# Side-chain changes in a nanobody against a tail assembly chaperone

The target is the tail assembly chaperone from Dexdertvirus: MTVPYLPTTPLPELLTLVDQNTAAHVAWFYRPSLGYRPGSFIEKLIGAIANADLTNRAKLSLAFPEYVAAVTAAADYNGGLEELALIARGERR

The starting nanobody, numbered sequentially along its chain, is: QLQLVESGGGLVQAGGSMRLSCAASRNIELKEVGWHRQAPGKQRELVAKIVGVFTKYADSVKGRFTISRDNTKNTVYLQMNSLKVEDTAVYYCAAKDYYSNEEYWGQGTQVTVSS

In silico complex, binder last:
Amino acid sequence: MTVPYLPTTPLPELLTLVDQNTAAHVAWFYRPSLGYRPGSFIEKLIGAIANADLTNRAKLSLAFPEYVAAVTAAADYNGGLEELALIARGERR
Amino acid sequence: QLQLVESGGGLVQAGGSMRLSCAASRNIELKEVGWHRQAPGKQRELVAKIVGVFTKYADSVKGRFTISRDNTKNTVYLQMNSLKVEDTAVYYCAAKDYYSNEEYWGQGTQVTVSS
């Protein structure tokens, strides 16, 4: 089984999974000024993904691929958080 | 290699306050950072951790300790209020990188709370 968010995925390809709301929620989680707070369930989901090992992130990506992709972009790619902020503002995705 | 240096420990009377600092040699904004402590004869325990906006505290310190970070200084703080003799321990800062599965630890700072 291949984990789709491993660092071998180019950042632009990874971000095709990430819509404006997902980007805003995850950007907020890491730097609140870059996005907006989600509802309680999504906030807790983002926290779980951020604290998950690679095995659990892979399991979570089956159900929430957009959120795992966004957290992976922010945490594991240079410039990823900044790209999420652009998506969140609706600027040229 | 990421290096972590704790500071701010020392001797304080019970009921007092103290703030520990954990300075990182590189950007730690997107990493999980935590404070752990080890009292003599006890196992090391998590005191508090922070990743993004998420914080978690050990039950024994909830309401008394606050973890925070200043990303412009690559520094994480532990504000400790209403200190008890039981808080006496060596306090360690740790950072975790889940992508690489690496953990980085400081050398520790002693906190001693006298009655």

All structures and binding outcomes here are computed predictions, and none has been checked by experiment.

## Round 1: L to T at position 30, F to N at position 54

The nanobody's L30, in CDR1, rests against target Y30, A74 and L81, while F54 in CDR2 lies on target F29. Making both polar is predicted to strengthen binding greatly, and this variant becomes the parent.

T30 keeps target Y30 and A74 and adds a hydrogen bond to the A74 backbone; N54 still meets target F29. Threonine plausibly suits a site that offers both nonpolar surface and a backbone partner, though either change could supply the gain.

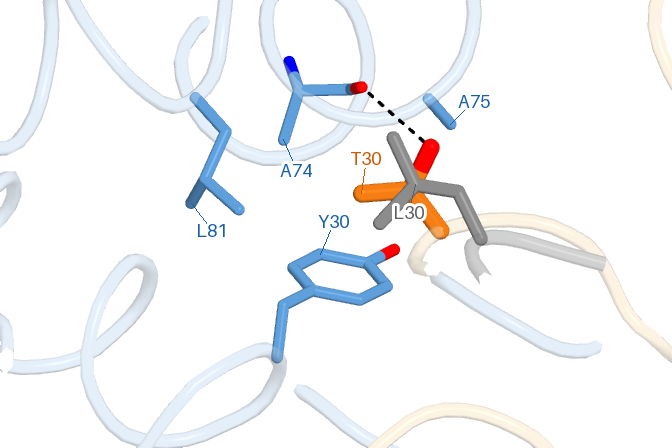
L to T at position 30, with the old side chain gray, the new one orange, and target Y30, A74, A75 and L81 blue. The close-ups each come from a single predicted structure, whose polar contacts are dashed; the description keeps to bonds found in a majority of the models.

## Round 2: Y to T at position 98, Y to L at position 99

In CDR3, Y98 contacts target N51 and A52, and Y99 contacts target P7 and L54. Removing both rings leaves predicted binding about the same, so the parent stays.

T98 only grazes the target, while L99 sits against target P7 and D76. In this parent's pose, neither ring seems essential.

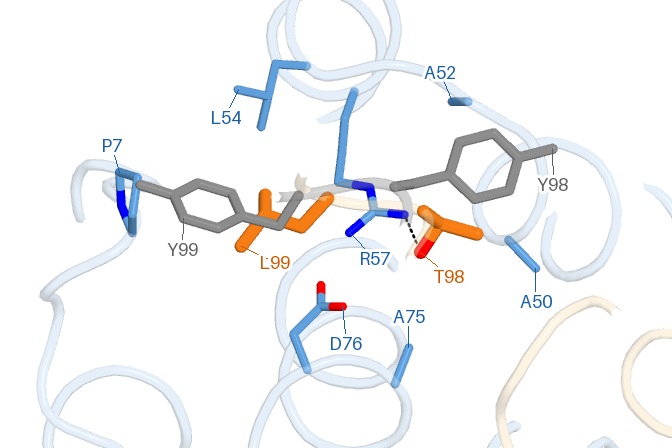
Y to T at position 98 and Y to L at position 99, near target P7, A52, L54 and D76.

## Round 3: E to I at position 29, V to L at position 53

Binder E29 forms a salt bridge with target R31. V53 nestles against target W28, F29 and P32, with a main-chain hydrogen bond to the F29 backbone. The pair is predicted to weaken binding sharply and is dropped.

The variant cannot be placed reliably, so there are no new contacts to read. Losing the charge could be responsible, as could a poorer fit of the longer leucine.

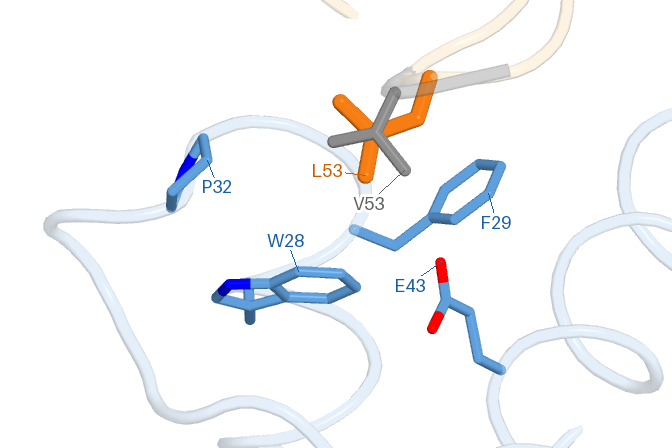
V to L at position 53, beside target W28, F29 and P32.

## Round 4: E to D at position 29, Y to F at position 99

One change shortens the acid paired with target R31; the other takes the hydroxyl off the ring touching target P7 and L54. Predicted binding weakens, and the parent stands.

D29 keeps the salt bridge, and F99 keeps both neighbors while adding target D76. The contacts do not explain the loss.

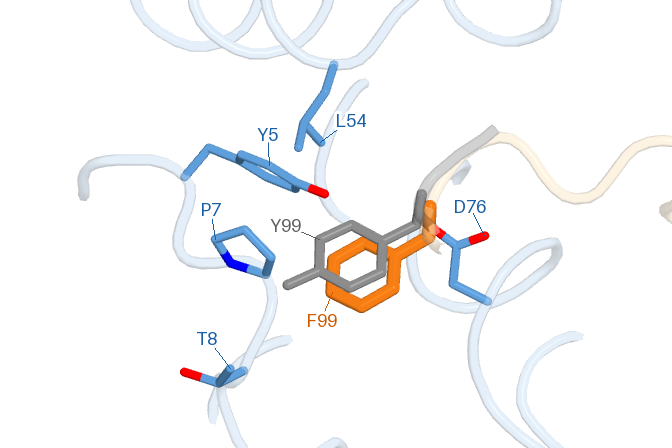
Y to F at position 99, with target P7, L54 and D76.

## Round 5: E to K at position 32, N to R at position 54

Binder E32 just brushes target N51, and N54 lies against target F29. Making both basic is predicted to strengthen binding, and both changes carry forward.

K32 remains peripheral, but R54 spans target F29 and G47 and hydrogen-bonds to the G47 backbone. Elsewhere, binder Y98 gains packing and a hydrogen bond at target I49, plus a main-chain bond to target R57. The longer reach at 54 and the reseated CDR3 may both contribute.

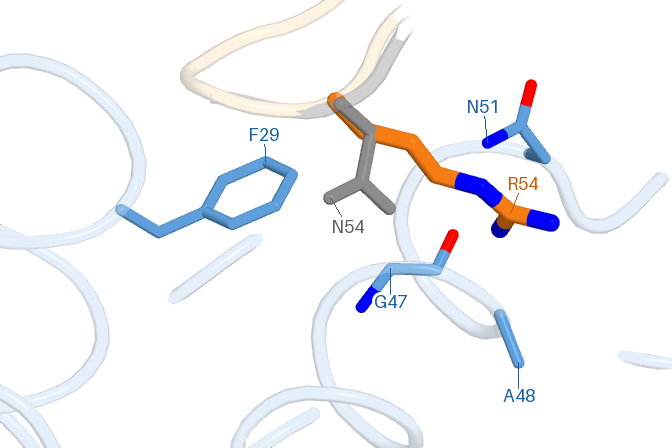
N to R at position 54, near target F29, G47 and N51.

## Round 6: E to D at position 29, V to R at position 53

E29 leans on target R31 as well as pairing with its charge, and V53 sits among target W28, F29 and P32. With aspartate and arginine there, modelled binding is much weaker, so the parent is kept.

No dependable complex emerges. A long, charged side chain probably fits valine's hydrophobic site badly, and the shorter acid may add to the cost.

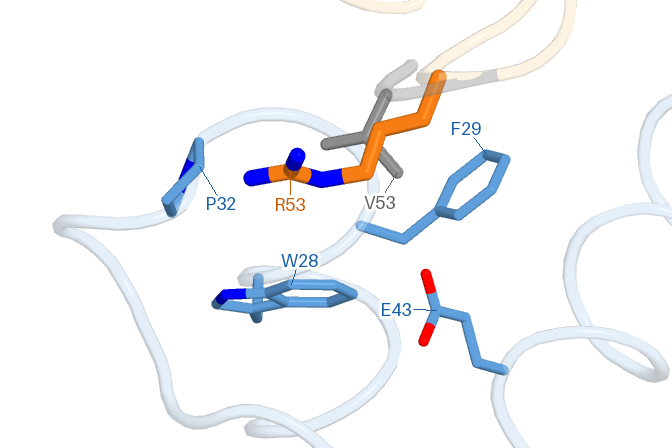
V to R at position 53, among target W28, F29, P32 and E43.

## Round 7: T to R at position 30, Y to R at position 99

T30 touches target Y30, A74 and L81 and bonds to the A74 backbone. Y99 covers target L6, P7 and L54, with its main chain bonded to D76. The two arginines are predicted to weaken binding and are not retained.

R30 adds a bond to the target Y77 backbone, and R99 makes a salt bridge with target D76. However, R99 leaves target L6 and L54, and binder Y98 loses target I49 and A50. The new polar contacts apparently fail to repay that packing.

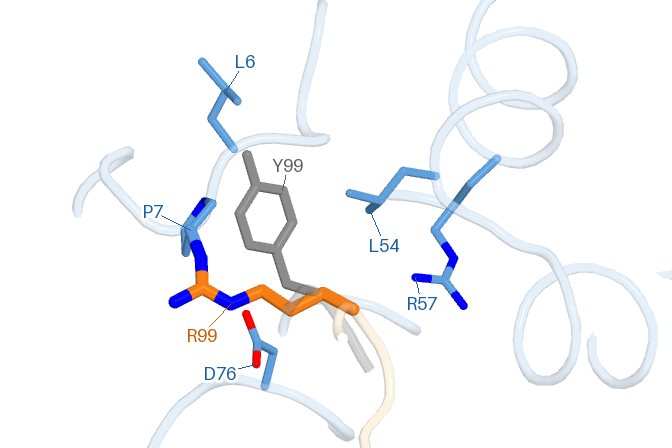
Y to R at position 99, alongside target L6, P7, L54 and D76.

## Round 8: V to I at position 51, Y to N at position 99

Binder V51 touches target F29, while Y99 lies across target L6, P7 and L54. The prediction is weaker binding, leaving the parent in place.

I51 adds target A50, but N99 reaches only target P7 and D76. Binder Y98 loses its bonds to target I49 and R57, and binder D97 approaches the like-charged target D76. The ring at 99 may help position the loop.

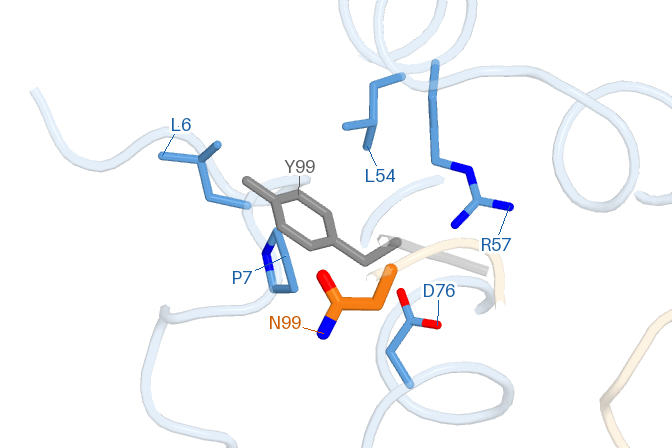
Y to N at position 99, with target L6, P7, L54 and D76.

## Round 9: T to F at position 30, V to A at position 53

T30 supplies the hydrogen bond to target A74, and V53 fills the space by target W28, F29 and P32. Enlarging one and trimming the other weakens predicted binding severely; neither change is kept.

The binding geometry is too uncertain to interpret. Phenylalanine lacks threonine's hydroxyl, and alanine probably leaves its site underfilled.

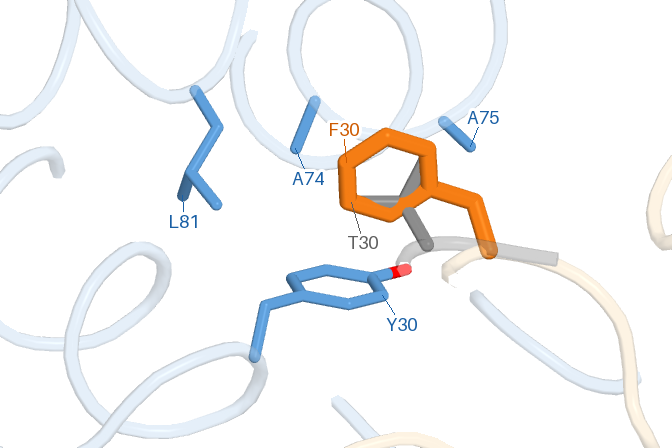
T to F at position 30, near target Y30, A74 and L81.

## Round 10: E to G at position 29, Y to F at position 98

E29 pairs with target R31. Y98 is surrounded by target I49, A50, R57, V71, T72, A75 and D76, and hydrogen-bonds to the I49 backbone. Binding is predicted to weaken greatly, and the parent remains.

G29 has no salt bridge and merely skims target Y30. F98 preserves most of the packing but loses the bond to target I49. Two polar anchors go together, and either could account for the drop.

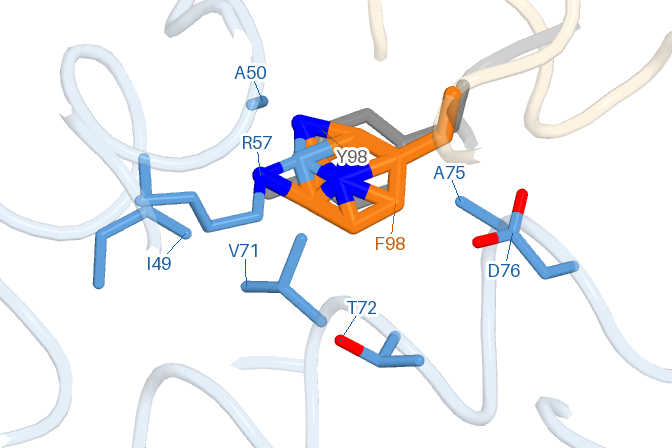
Y to F at position 98, amid target I49, R57, V71 and A75.

## Round 11: T to L at position 30, Y to I at position 98

T30 and Y98 both bond to target backbone, at A74 and I49 respectively. The aliphatic replacements give far weaker predicted binding and are set aside.

L30 touches target Y30 and L81 without a hydrogen bond, I98 retains only target R57, and binder D97 nears target D76. The lost bonds and the largely vacated tyrosine site are likely causes.

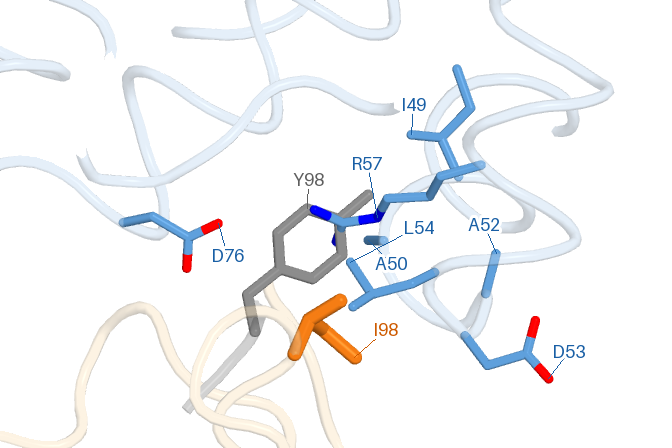
Y to I at position 98, with target I49, A50, R57 and D76.

## Round 12: T to Q at position 30, V to T at position 53

The parent's T30 bonds to target A74, and V53 presents nonpolar surface to target W28, F29 and P32. These changes are predicted to weaken binding substantially, so the parent holds.

The model offers no trustworthy placement. Threonine matches valine's shape but may bury an unpaired hydroxyl, while glutamine may be too flexible to hold the bond to target A74.

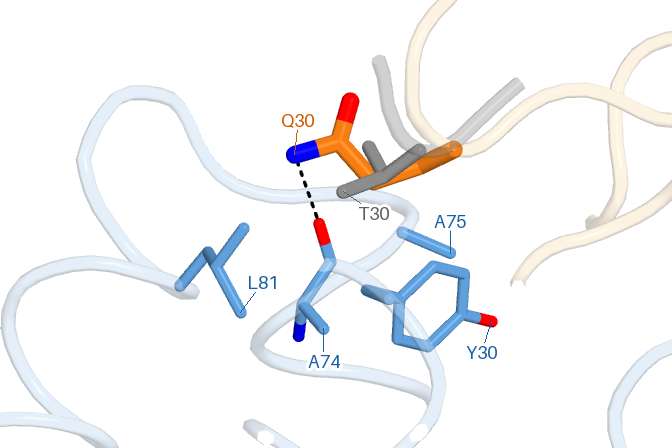
T to Q at position 30, beside target Y30, A74 and L81.

## Round 13: G to I at position 52, Y to I at position 98

Binder G52 lightly touches target F29 and Y30, whereas Y98 packs broadly between target I49, R57 and A75. Two isoleucines bring a large predicted weakening and are discarded.

No reliable pose is found. Isoleucine covered little of the tyrosine site in round 11, and a side chain at 52 may crowd CDR2.

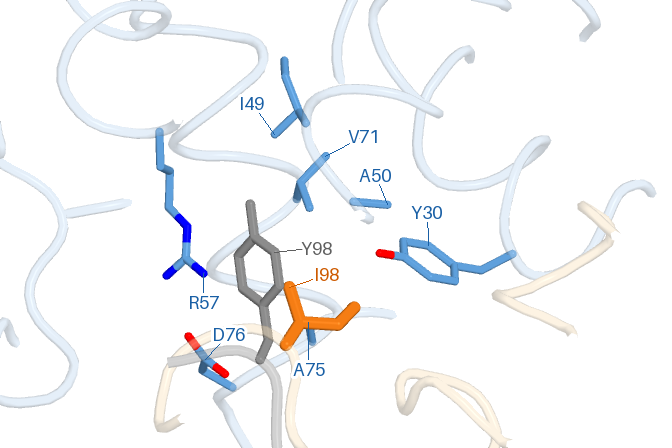
Y to I at position 98, laid onto the parent's pose near target I49, R57 and A75.

## Round 14: T to L at position 30, Y to W at position 99

T30 contacts target Y30, A74 and L81, and Y99 contacts target L6, P7 and L54. Computed binding becomes much weaker, and the parent is unchanged.

W99 preserves the tyrosine's contacts, while L30 keeps only target Y30 and loses the hydrogen bond. That points toward position 30, in line with round 1, although tryptophan's bulk could also matter.

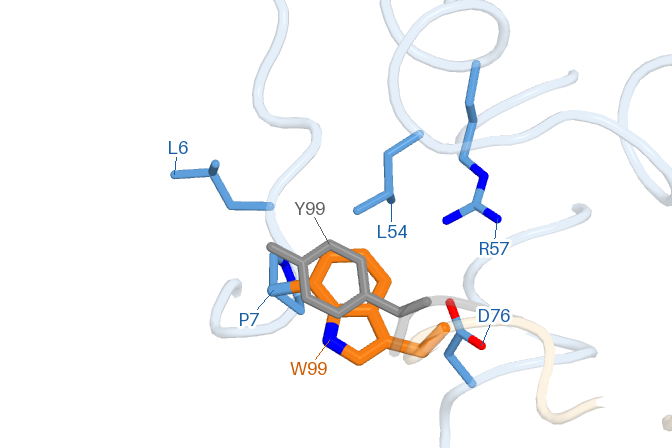
Y to W at position 99, with target L6, P7, L54 and D76.

## Round 15: K to Y at position 32, V to L at position 53

K32 scarcely reaches target N51, while V53 is seated on target W28, F29 and P32. The combination is predicted to weaken binding markedly and goes no further.

Y32 now rests on target N51, and L53 keeps valine's contacts, including the main-chain bond. Binder V51 loses target F29, hinting that leucine displaces the loop, but this hardly explains so large an effect.

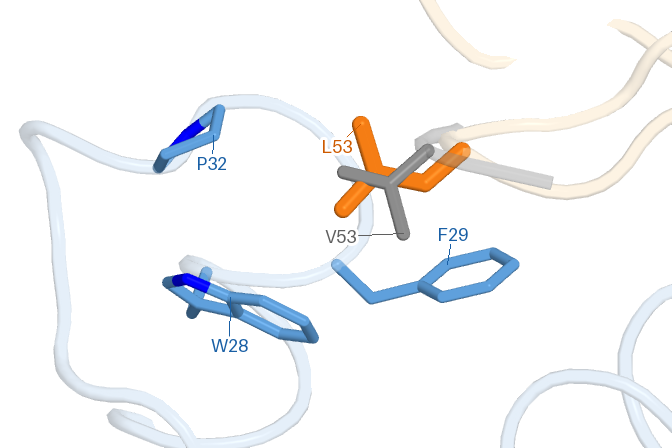
V to L at position 53, against target W28, F29 and P32.

## Round 16: K to E at position 49, R to M at position 54

Binder K49 has only a glancing contact with target N51. R54 lies along target F29 and G47, bonded to the G47 backbone. Predicted binding strengthens, making this the new parent.

E49 stays marginal, and M54 keeps both packing partners without the hydrogen bond, which therefore looks dispensable. Methionine may suit the aromatic surface better, or reduced positive charge around CDR2 may help; the contacts do not settle it.

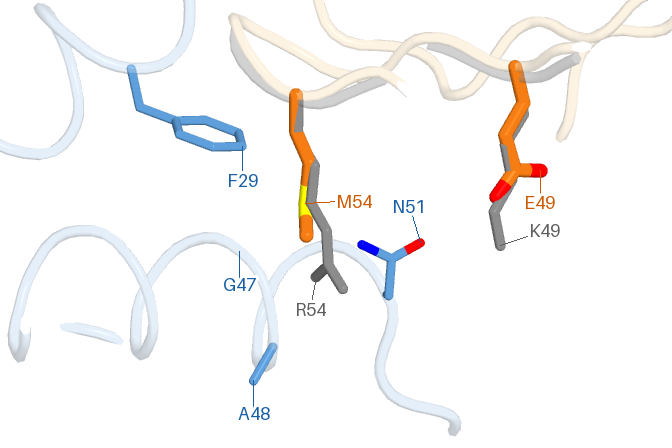
R to M at position 54 and K to E at position 49, near target F29, G47 and N51.

## Round 17: V to P at position 53, Y to I at position 98

V53 touches target W28, F29 and P32 and pairs with the F29 backbone. Y98 hydrogen-bonds to target I49 and R57 within its broad site. Replacing both is predicted to weaken binding steeply, so the parent stays.

P53 keeps only target F29 and loses the backbone bond, consistent with proline's missing amide hydrogen. I98 holds only target R57. New contacts from binder K31 and Y99 apparently cannot compensate.

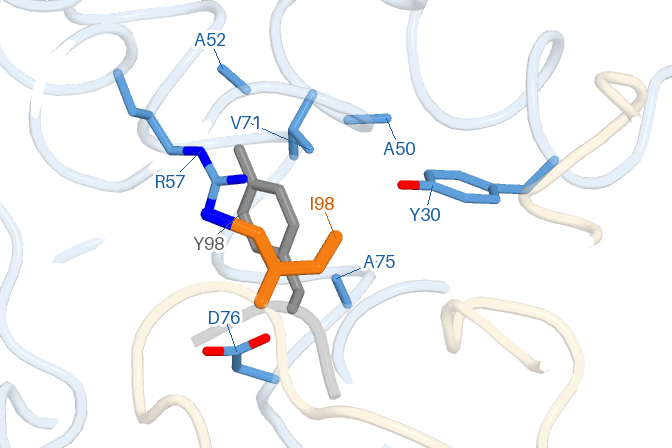
Y to I at position 98, among target A50, R57, V71 and A75.

## Round 18: G to F at position 52, N to E at position 101

Both binder residues make only faint contact, G52 with target F29 and Y30, and N101 with target R57. Modelled binding is far weaker, and the variant is dropped.

Its placement is unresolved. Glutamate could in principle pair with target R57, so I suspect the ring at 52, where space or backbone geometry may call for glycine.

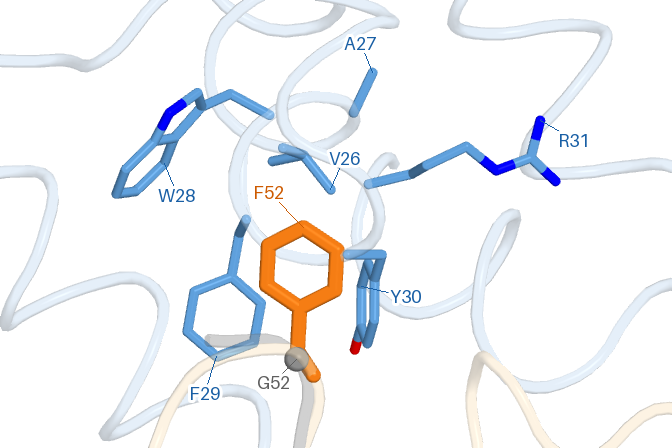
G to F at position 52, laid onto the parent's pose beside target W28, F29 and Y30.

## Round 19: T to W at position 30, V to W at position 53

T30 sits against target Y30 and A74, and V53 against target W28, F29 and P32. Tryptophan at both is predicted to weaken binding greatly, and the parent is retained.

No convincing complex forms in the model. The indole rings are probably too large for these sites, and threonine's hydroxyl is lost as well.

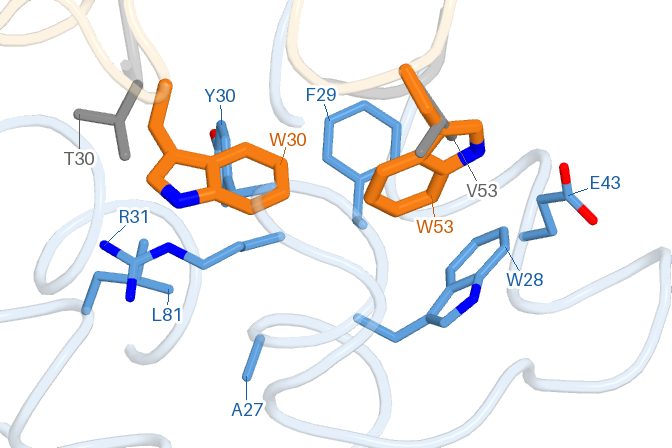
V to W at position 53 and T to W at position 30, laid onto the parent's pose near target W28, F29, Y30 and L81.

## The resulting design

The best design comes from round 16 and is predicted to bind far more strongly than the start. It carries L to T at position 30, E to K at position 32, K to E at position 49 and F to M at position 54.

Its sequence is: QLQLVESGGGLVQAGGSMRLSCAASRNIETKKVGWHRQAPGKQRELVAEIVGVMTKYADSVKGRFTISRDNTKNTVYLQMNSLKVEDTAVYYCAAKDYYSNEEYWGQGTQVTVSS

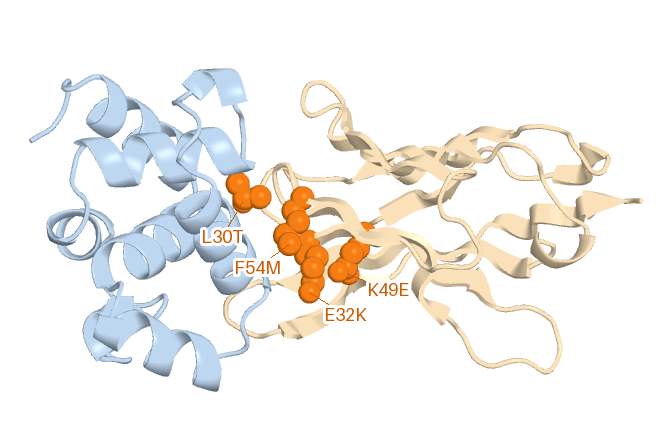
The final complex, with the target pale blue, the binder pale orange, and side chains that differ from the start as orange spheres.

## What this target wants from a binder

The confidently modelled final interface rests on binder positions 29, 30, 53, 54, 98 and 99, with a further hydrogen bond from K32 to target N51. Because the changes come in pairs, each preference is an inference.

In CDR1, the predictions favor glutamate at 29 to pair with target R31, and a compact threonine at 30 to bond with the target A74 backbone. In CDR2, they favor glycine at 52 and valine at 53, fitted against target W28, F29 and P32 with its backbone bond intact. Position 54 is more tolerant, with a long, flexible side chain reaching target F29 and G47 doing well.

In CDR3, they favor tyrosine at 98 once it is seated by target I49, where it uses both ring and hydroxyl, and tyrosine at 99 over target L6 and L54.

The predictions argue against bulk at 30 or 52, shortening or removing the acid at 29, and trading CDR3 packing for a salt bridge. Above all, they favor leaving V53 alone: every variant replacing it, whether with a larger, smaller or more polar residue, is predicted to bind much more weakly.